Q: An arginine stands on a helix of the target, a STAS/SEC14 domain-containing protein from a Gemmatimonadaceae bacterium. How does a nanobody meet it?

Target: MAVEIEIRDDVLCVTLTGTITKVDMLRIGNTVSSIEGSMALAPPRISDFSASQRMEVGFEEMMALAEHRRRSNLANPVRSAMVVSNPLQRGMARMFQTLNDHPLVTIQIFDDREKALAWLREPRAE

Starting nanobody: QVQLVESGGGLVQAGGSLRLSCAASGNISSMYVIGWYRQTPGSQRELVATILIRRSSSAGNTNYVDSVKGRFTISGDNAKNTVYLQMSSLKPEDTAVYYCNLFNIRTRRGGENDYWGQGTQVTVSS

Structure prediction before any mutation:
């Protein structure tokens, strides 16, 4: 099992461990989309990749996930924090961040989970 | 601790219909996603459809892959802990083993949260 999804303190928490496959990425995209569609307001999200060991996905899979996200009908602005611990994870996170062009989604990358959570809790300045 | 029992597969002529069932039992959380995936020999499992289930509400948000939109319908029966995939206008390319997946969305940590059925064969003849 490489993916855990949890709603905790009104934050949608995604944790990735072990080897991450194409099926895992599809599950994340569809599950997050379903949760957001079931709520009046889409929650902020934290995606923690820091414990993942291996990614069996590449640019094509990341593009597909970004395209799926682009088609989301969000009612509110959403902050999406990505937590990484090494250069490979950071590179993949930057690739997804660069591919994201959804006007209501803001992605930031962190190397510390508590800093990510603090950012998600900040009052919106803009 | 969660068991999934699939049924409803079989042989059908192109243009025909089948209804797959996935009955879930065991320790199921108050929020979970049931998905139907399919696989042909030599390929990775492909997502077909998902439905988000929340114990405190009616059947939830659904998602479909583009190739089955308008032909397949996923629905749930919370009283029976059962999810259905109604497949219509079947094509030979829909031939595959269909798998039910249940993914628990947790509000607290514990145990395995990803369960797969054993699969049911769907064969569409031309």
């Amino acid at each position: 099992m490489a993916v855990e999804i949890e709603i905790r303190d009104d934050v949608l928490c995604v944790t990735l461990t072990g080897t991450i496959t194409k099926v895992d990425m599809l599950r994340i995209g569809n599950t997050v989309s379903s949760i957001e569609g079931s709520m009046a307001l889409a929650p902020p999200r934290i995606s923690d990749f820091s414990a993942s060991q291996r990614m069996e996905v590449g640019f094509e899979e990341m593009m597909a996930l970004a395209e799926h996200r682009r088609r989301s009908n969000l009612a509110n602005p959403v902050r999406s924090a990505m937590v990484v611990s090494n250069p490979l994870q950071r590179g993949m996170a930057r690739m997804f961040q660069t591919l994201n062009d959804h006007p209501l989604v803001t992605i930031q990358i962190f190397d510390d989970r508590e800093k990510a959570l603090a950012w998600l809790r900040e009052p919106r300045a803009e | 601790q969660v068991q999934l029992v699939e049924s409803g597969g079989g042989l059908v002529q192109a243009g025909g219909s089948l209804r797959l069932s996935c009955a879930a039992s065991g320790n199921i959380s108050s929020m979970y996603v049931i998905g139907w995936y399919r696989q042909t020999p030599g390929s990775q499992r492909e997502l077909v459809a998902t439905i988000l289930i929340r114990r405190s509400s009616s059947a939830g948000n659904t998602n479909y892959v583009d190739s089955v939109k308008g032909r397949f319908t996923i629905s749930g029966d919370n009283a029976k802990n059962t999810v259905y995939l109604q497949m219509s206008s079947l094509k030979p390319e829909d031939t595959a083993v269909y798998y039910c997946n249940l993914f628990n969305i947790r509000t607290r940590r514990g145990g395995e949260n990803d369960y797969w059925g054993q699969g049911t064969q769907v064969t569409v003849s031309s």

A: That is Arg27, which forms a salt bridge with nanobody Asp114. The site spans its helix and the target's N-terminal strand. Numbering is sequential along each chain, and every mutation is in the nanobody. All structures and outcomes here are computed predictions, not measurements.

Q: The first trial is Arg106→Tyr, in CDR3. Is the predicted binding tighter or looser?

A: Looser. Arg106 makes a backbone-to-backbone hydrogen bond with target Ile5, and the variant has no reliable placement. Tyrosine could make the same bond, so that contact doesn't explain the loss.

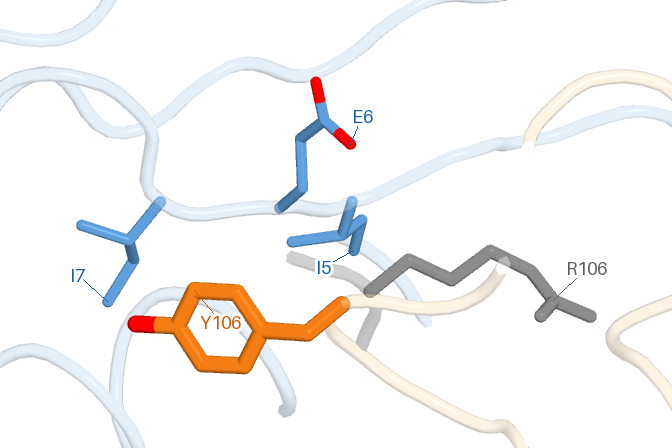
Arg106→Tyr beside target Ile5, Glu6 and Ile7, with the old side chain gray, the new one orange and target residues blue. In every panel, a dashed line is a polar contact in that particular model; the text counts only contacts that most of the models share.

Q: Does Asn104→Tyr, also in CDR3, disrupt the modelled association?

A: No, it is about the same, so the start remains the working design. Both residues only graze target Ile5. A salt bridge appears between nanobody Asp66 and target Arg71, without evident benefit.

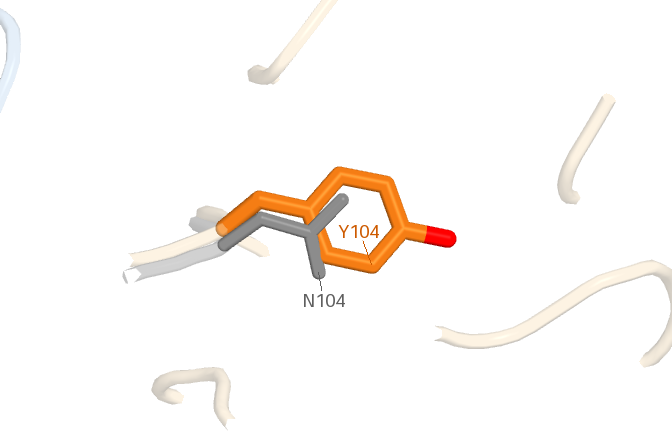
Asn104→Tyr, with no target residue close enough to draw.

Q: Tell me what Phe103→Glu, next door, does to predicted affinity.

A: Lowers it sharply. The ring lies against target Val3, Glu4, Ile5 and Arg27, whereas the variant finds no dependable fit. A charge is probably costly on this partly greasy patch, even near an arginine.

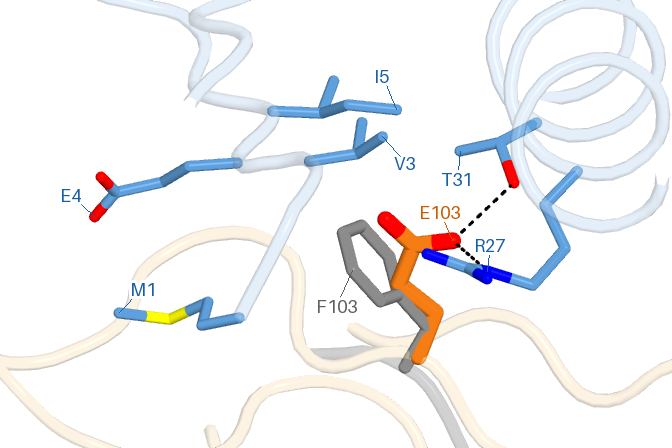
Phe103→Glu near target Val3, Glu4, Ile5 and Arg27.

Q: With Arg54→Thr in CDR2 and Phe103→Ile together, is the expected binding tighter or looser?

A: Neither, so the pair is set aside. Thr54 gives up arginine's hydrogen bonds to target Ser38, and Ile103 keeps only target Ile5. New contacts may compensate: nanobody Tyr37 meets target Arg27, and nanobody Thr50 and Asn61 hydrogen-bond to target Ser34.

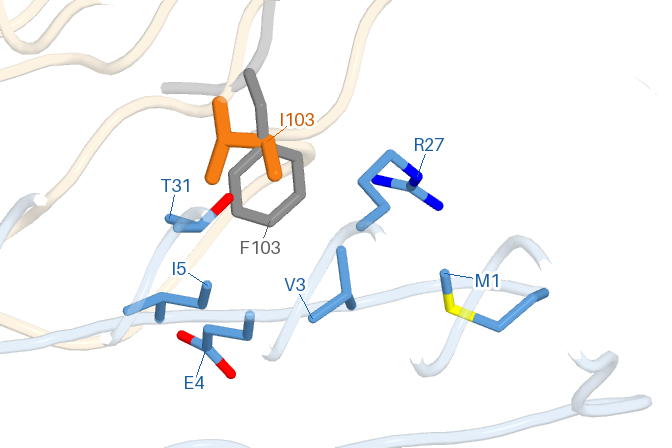
Phe103→Ile near target Val3, Ile5 and Arg27.

Q: Does Val33→Trp, in CDR1, disrupt the predicted association?

A: Yes, severely. Valine rests against Thr31 on the target's helix, and with tryptophan no clear binding position emerges. The large ring likely lacks room.

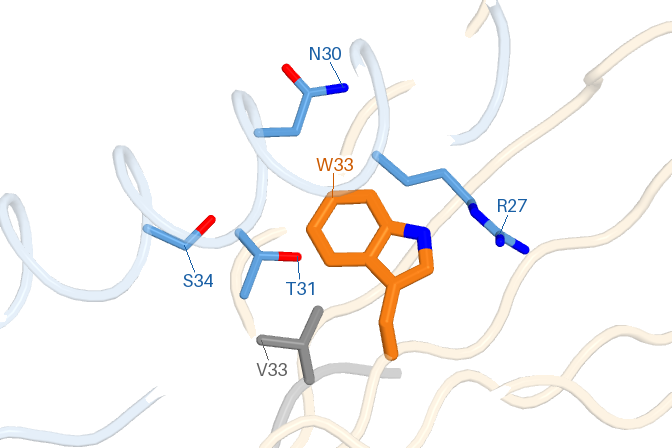
Val33→Trp facing target Arg27, Asn30, Thr31 and Ser34.

Q: What does Asn104→Pro do to computed affinity?

A: Lowers it greatly. Asparagine hardly reaches target Ile5, yet the variant's position becomes uncertain. Proline restricts the backbone and lacks an amide hydrogen, so it may distort this stretch of CDR3.

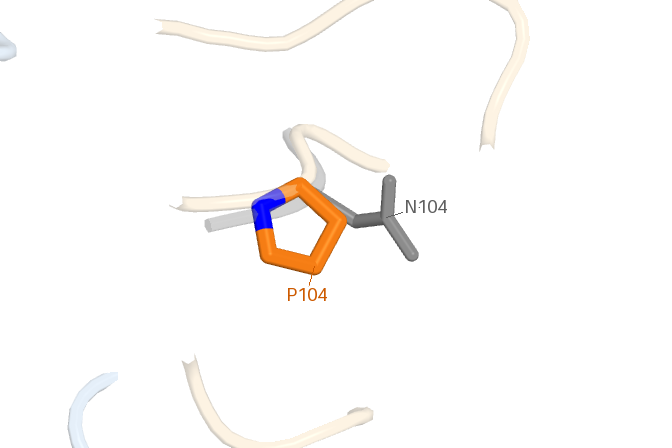
Asn104→Pro, with no target residue within drawing range.

Q: Is Asn104→Val predicted to bind more tightly or more loosely?

A: More tightly, and it becomes the working design. Valine skims target Ile5 just as asparagine does, so contacts don't explain the gain. Its preference for an extended backbone might steady the loop.

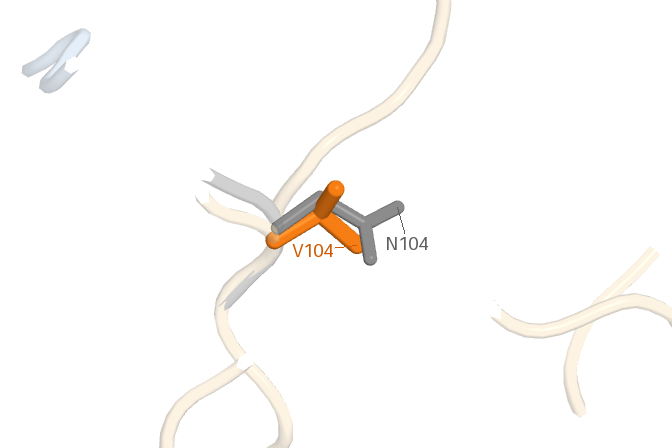
Asn104→Val, with no target residue near enough to show.

Q: Do Arg54→Ile and Val104→Leu together disrupt the modelled association?

A: No, it is essentially unaffected, and the working design stands. Ile54 only brushes target Ser38, where arginine makes a hydrogen bond, and Leu104 stays marginal to target Ile5. A new hydrogen bond from nanobody Asn61 to the backbone of target Ser34 may offset the loss.

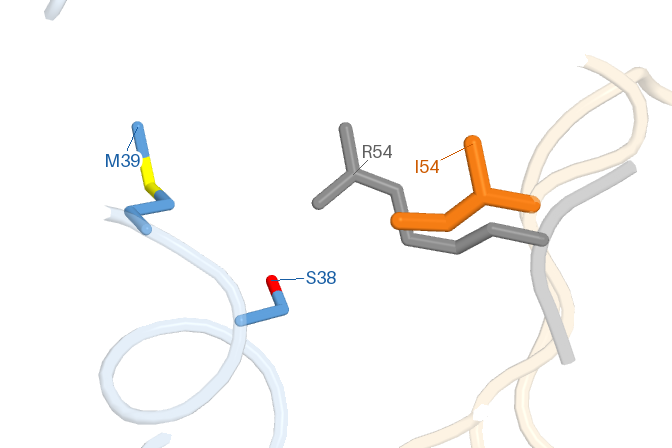
Arg54→Ile beside target Ser38 and Met39.

Q: Tell me what Arg108→Lys, in CDR3, does to expected affinity.

A: Leaves it about unchanged, so arginine stays. Its backbone hydrogen bond to target Glu6 fades to a light touch with lysine. The positive charge is retained, and that bond seems dispensable.

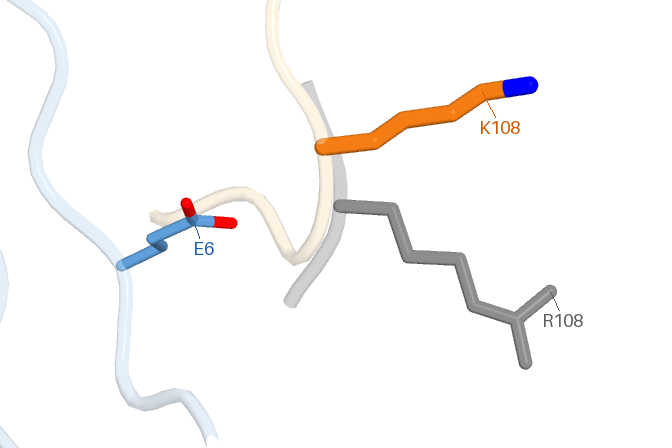
Arg108→Lys beside target Glu6.

Q: Do Phe103→Glu and Val104→Leu make a tighter or looser predicted binder?

A: Far looser. The ring's packing against the target's strand and Arg27 goes, and no convincing complex takes shape. Glutamate is the likely cause, since it does similar harm alone, while Leu104 is tolerated in another pairing.

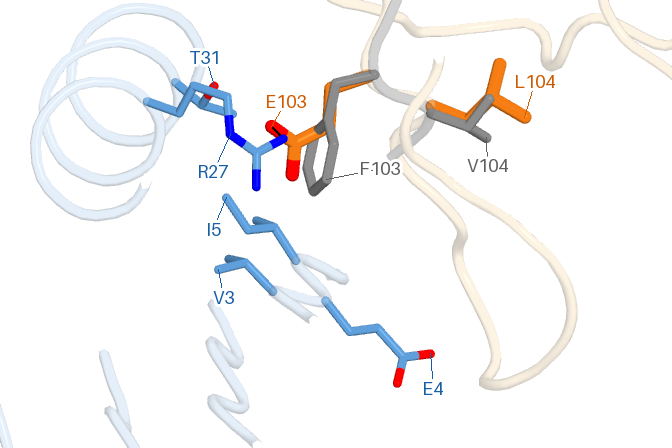
Phe103→Glu and Val104→Leu near target Val3, Ile5 and Arg27.

Q: Do Leu52→Tyr in CDR2 and Glu112→Leu in CDR3 disrupt the computed association?

A: Yes, badly. Leu52 sits against target Ser34, Glu112 has no lasting contact, and the variant cannot be placed with confidence. Tyrosine may crowd the helix, but the two effects can't be separated.

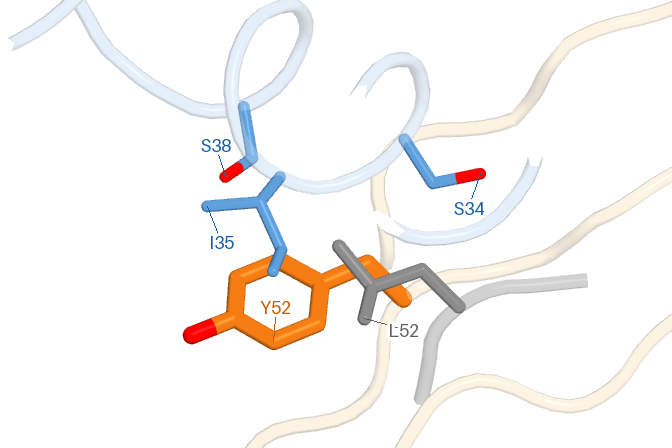
Leu52→Tyr facing target Ser34, Ile35 and Ser38.

Q: What do Val33→Asp and Phe103→Leu do to predicted affinity?

A: Raise it greatly, and both join Val104 in the working design. Val33 by now only grazes target Thr31; Asp33 packs against it, hydrogen-bonds to it, and holds target Arg27 by a salt bridge and a backbone hydrogen bond. Leu103 keeps target Ile5 and Arg27, trading Val3 and Glu4 for Met1 and Thr31.

Target Arg27 also gains a hydrogen bond from nanobody Tyr37 and packing from Leu47, while losing its bridge to Asp114. Acid beside the arginine and leucine on the greasy patch look complementary, though neither mutation can take the credit alone.

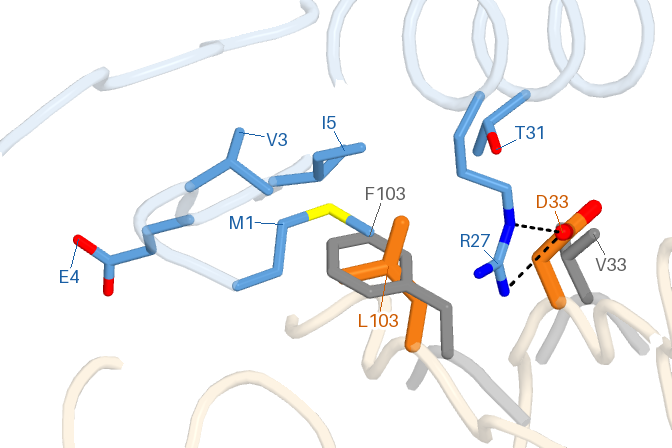
Val33→Asp and Phe103→Leu around target Met1, Ile5, Arg27 and Thr31.

Q: With Ile34→Trp and Gly35→Asp in CDR1, is the modelled binding tighter or looser?

A: Much looser. Both original residues lie at the fringe of target Arg27, and the variant has no well-defined position. Added bulk may disturb the nanobody's fold or the arginine's surroundings; either mutation could be responsible.

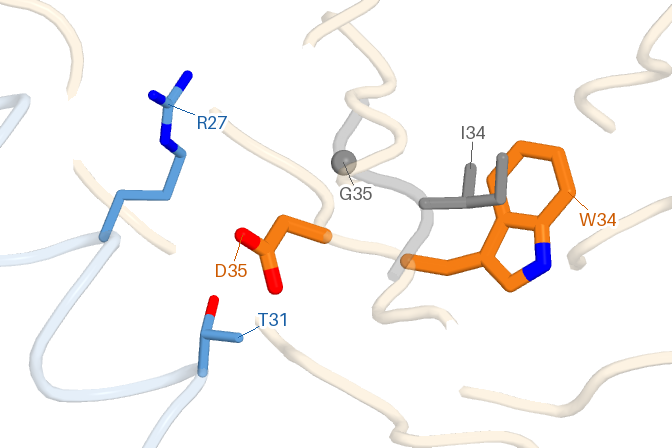
Ile34→Trp and Gly35→Asp near target Arg27 and Thr31.

Q: Does Arg54→Ser disrupt the expected association?

A: Yes, it weakens it. Arginine hydrogen-bonds to the side chain and backbone of target Ser38, which serine seems too short to reach. Nanobody Met31 also loses target Ile7, among other shifts. Asn61 again bonds to target Ser34, so that bond doesn't guarantee compensation.

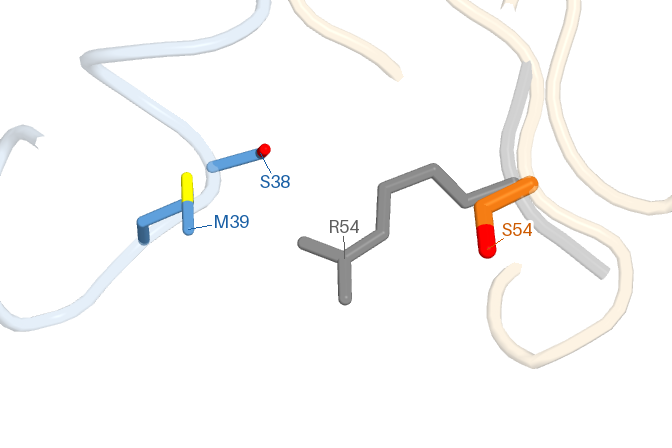
Arg54→Ser beside target Ser38 and Met39.

Q: Tell me what Gly35→Trp with Leu52→Gly does to computed affinity.

A: Lowers it steeply, leaving no trustworthy arrangement. Tryptophan adds bulk where glycine just meets target Arg27, and Gly52 removes the side chain covering target Ser34 and Ile35. Crowding, lost packing or both could be at work.

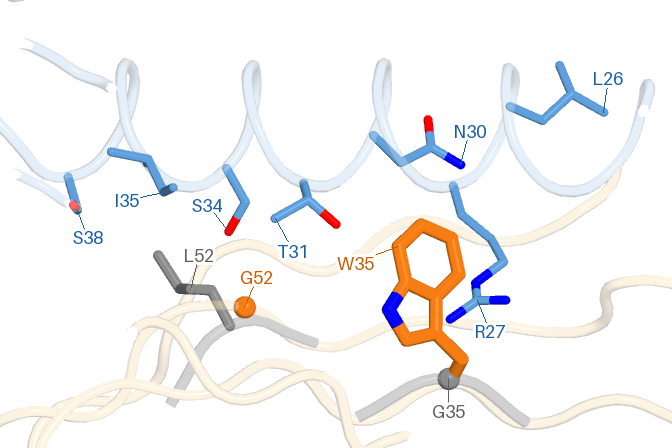
Gly35→Trp and Leu52→Gly along the target helix bearing Arg27, Ser34 and Ile35.

Q: Is Asp33→Thr with Asn101→Leu, in CDR3, predicted to be tighter or looser?

A: Far looser. Asp33 and Asn101 both hydrogen-bond to target Arg27, and the variant settles nowhere reliably. Threonine cannot form the salt bridge and leucine's side chain cannot hydrogen-bond, so the arginine plausibly loses support, though their shares are unknown.

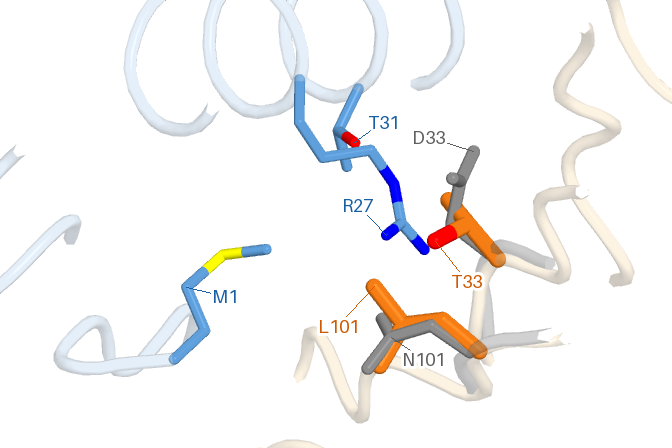
Asp33→Thr and Asn101→Leu, laid onto the earlier design's pose, near target Met1, Arg27 and Thr31.

Q: Does Leu103→Asp disrupt the modelled association?

A: Yes, heavily. Leucine nestles among target Met1, Ile5, Arg27 and Thr31, while aspartate yields no credible fit. As with glutamate, the position appears to need a nonpolar side chain.

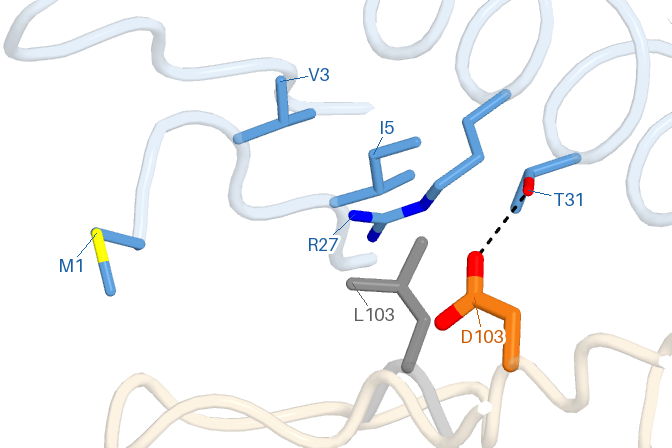
Leu103→Asp among target Met1, Ile5, Arg27 and Thr31.

Q: What do Arg54→Asn and Leu102→Glu, the latter in CDR3, do to predicted affinity?

A: Lower it markedly, with the complex left uncertain. Arg54 bonds to target Ser38, while Leu102 scarcely contacts target Arg27. Other replacements at 54 cost less, which hints at Glu102, but no trial isolates it.

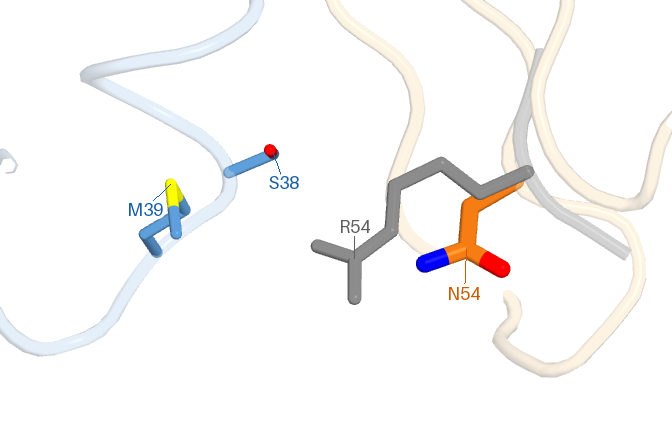
Arg54→Asn, laid onto the earlier design's pose, beside target Ser38 and Met39.

Q: Which design comes out best?

A: The one carrying Val33→Asp, Phe103→Leu and Asn104→Val. It is predicted to bind far better than the start, with a confidently modelled interface.

Final nanobody: QVQLVESGGGLVQAGGSLRLSCAASGNISSMYDIGWYRQTPGSQRELVATILIRRSSSAGNTNYVDSVKGRFTISGDNAKNTVYLQMSSLKPEDTAVYYCNLLVIRTRRGGENDYWGQGTQVTVSS

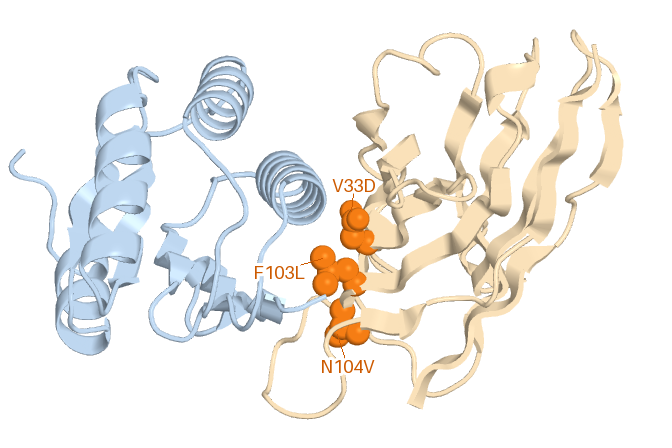
The final complex, with the target pale blue, the nanobody pale orange and the changed side chains as orange spheres.

Q: What does this target want from a binder?

A: The predictions favor polar partners around target Arg27: an acid at nanobody position 33, supported by hydrogen bonds from Tyr37 and Asn101. Beside them, they favor a nonpolar residue at 103, leucine in the best design, and valine at 104.

Along the target's strand, nanobody Ile105 covers Ile5 and Ile7, while Arg106 pairs with their backbone and forms a salt bridge with Glu4. On the helix, nanobody Leu52 covers Ser34 and Ile35, and Arg54 reaches Ser38, although some paired mutations manage without that arginine.

The predictions argue against acids at 103, tryptophan at 33, proline at 104, tyrosine at 106 and serine at 54. Replacing Gly35 or Leu52 also looks risky, though that evidence comes only from paired mutations.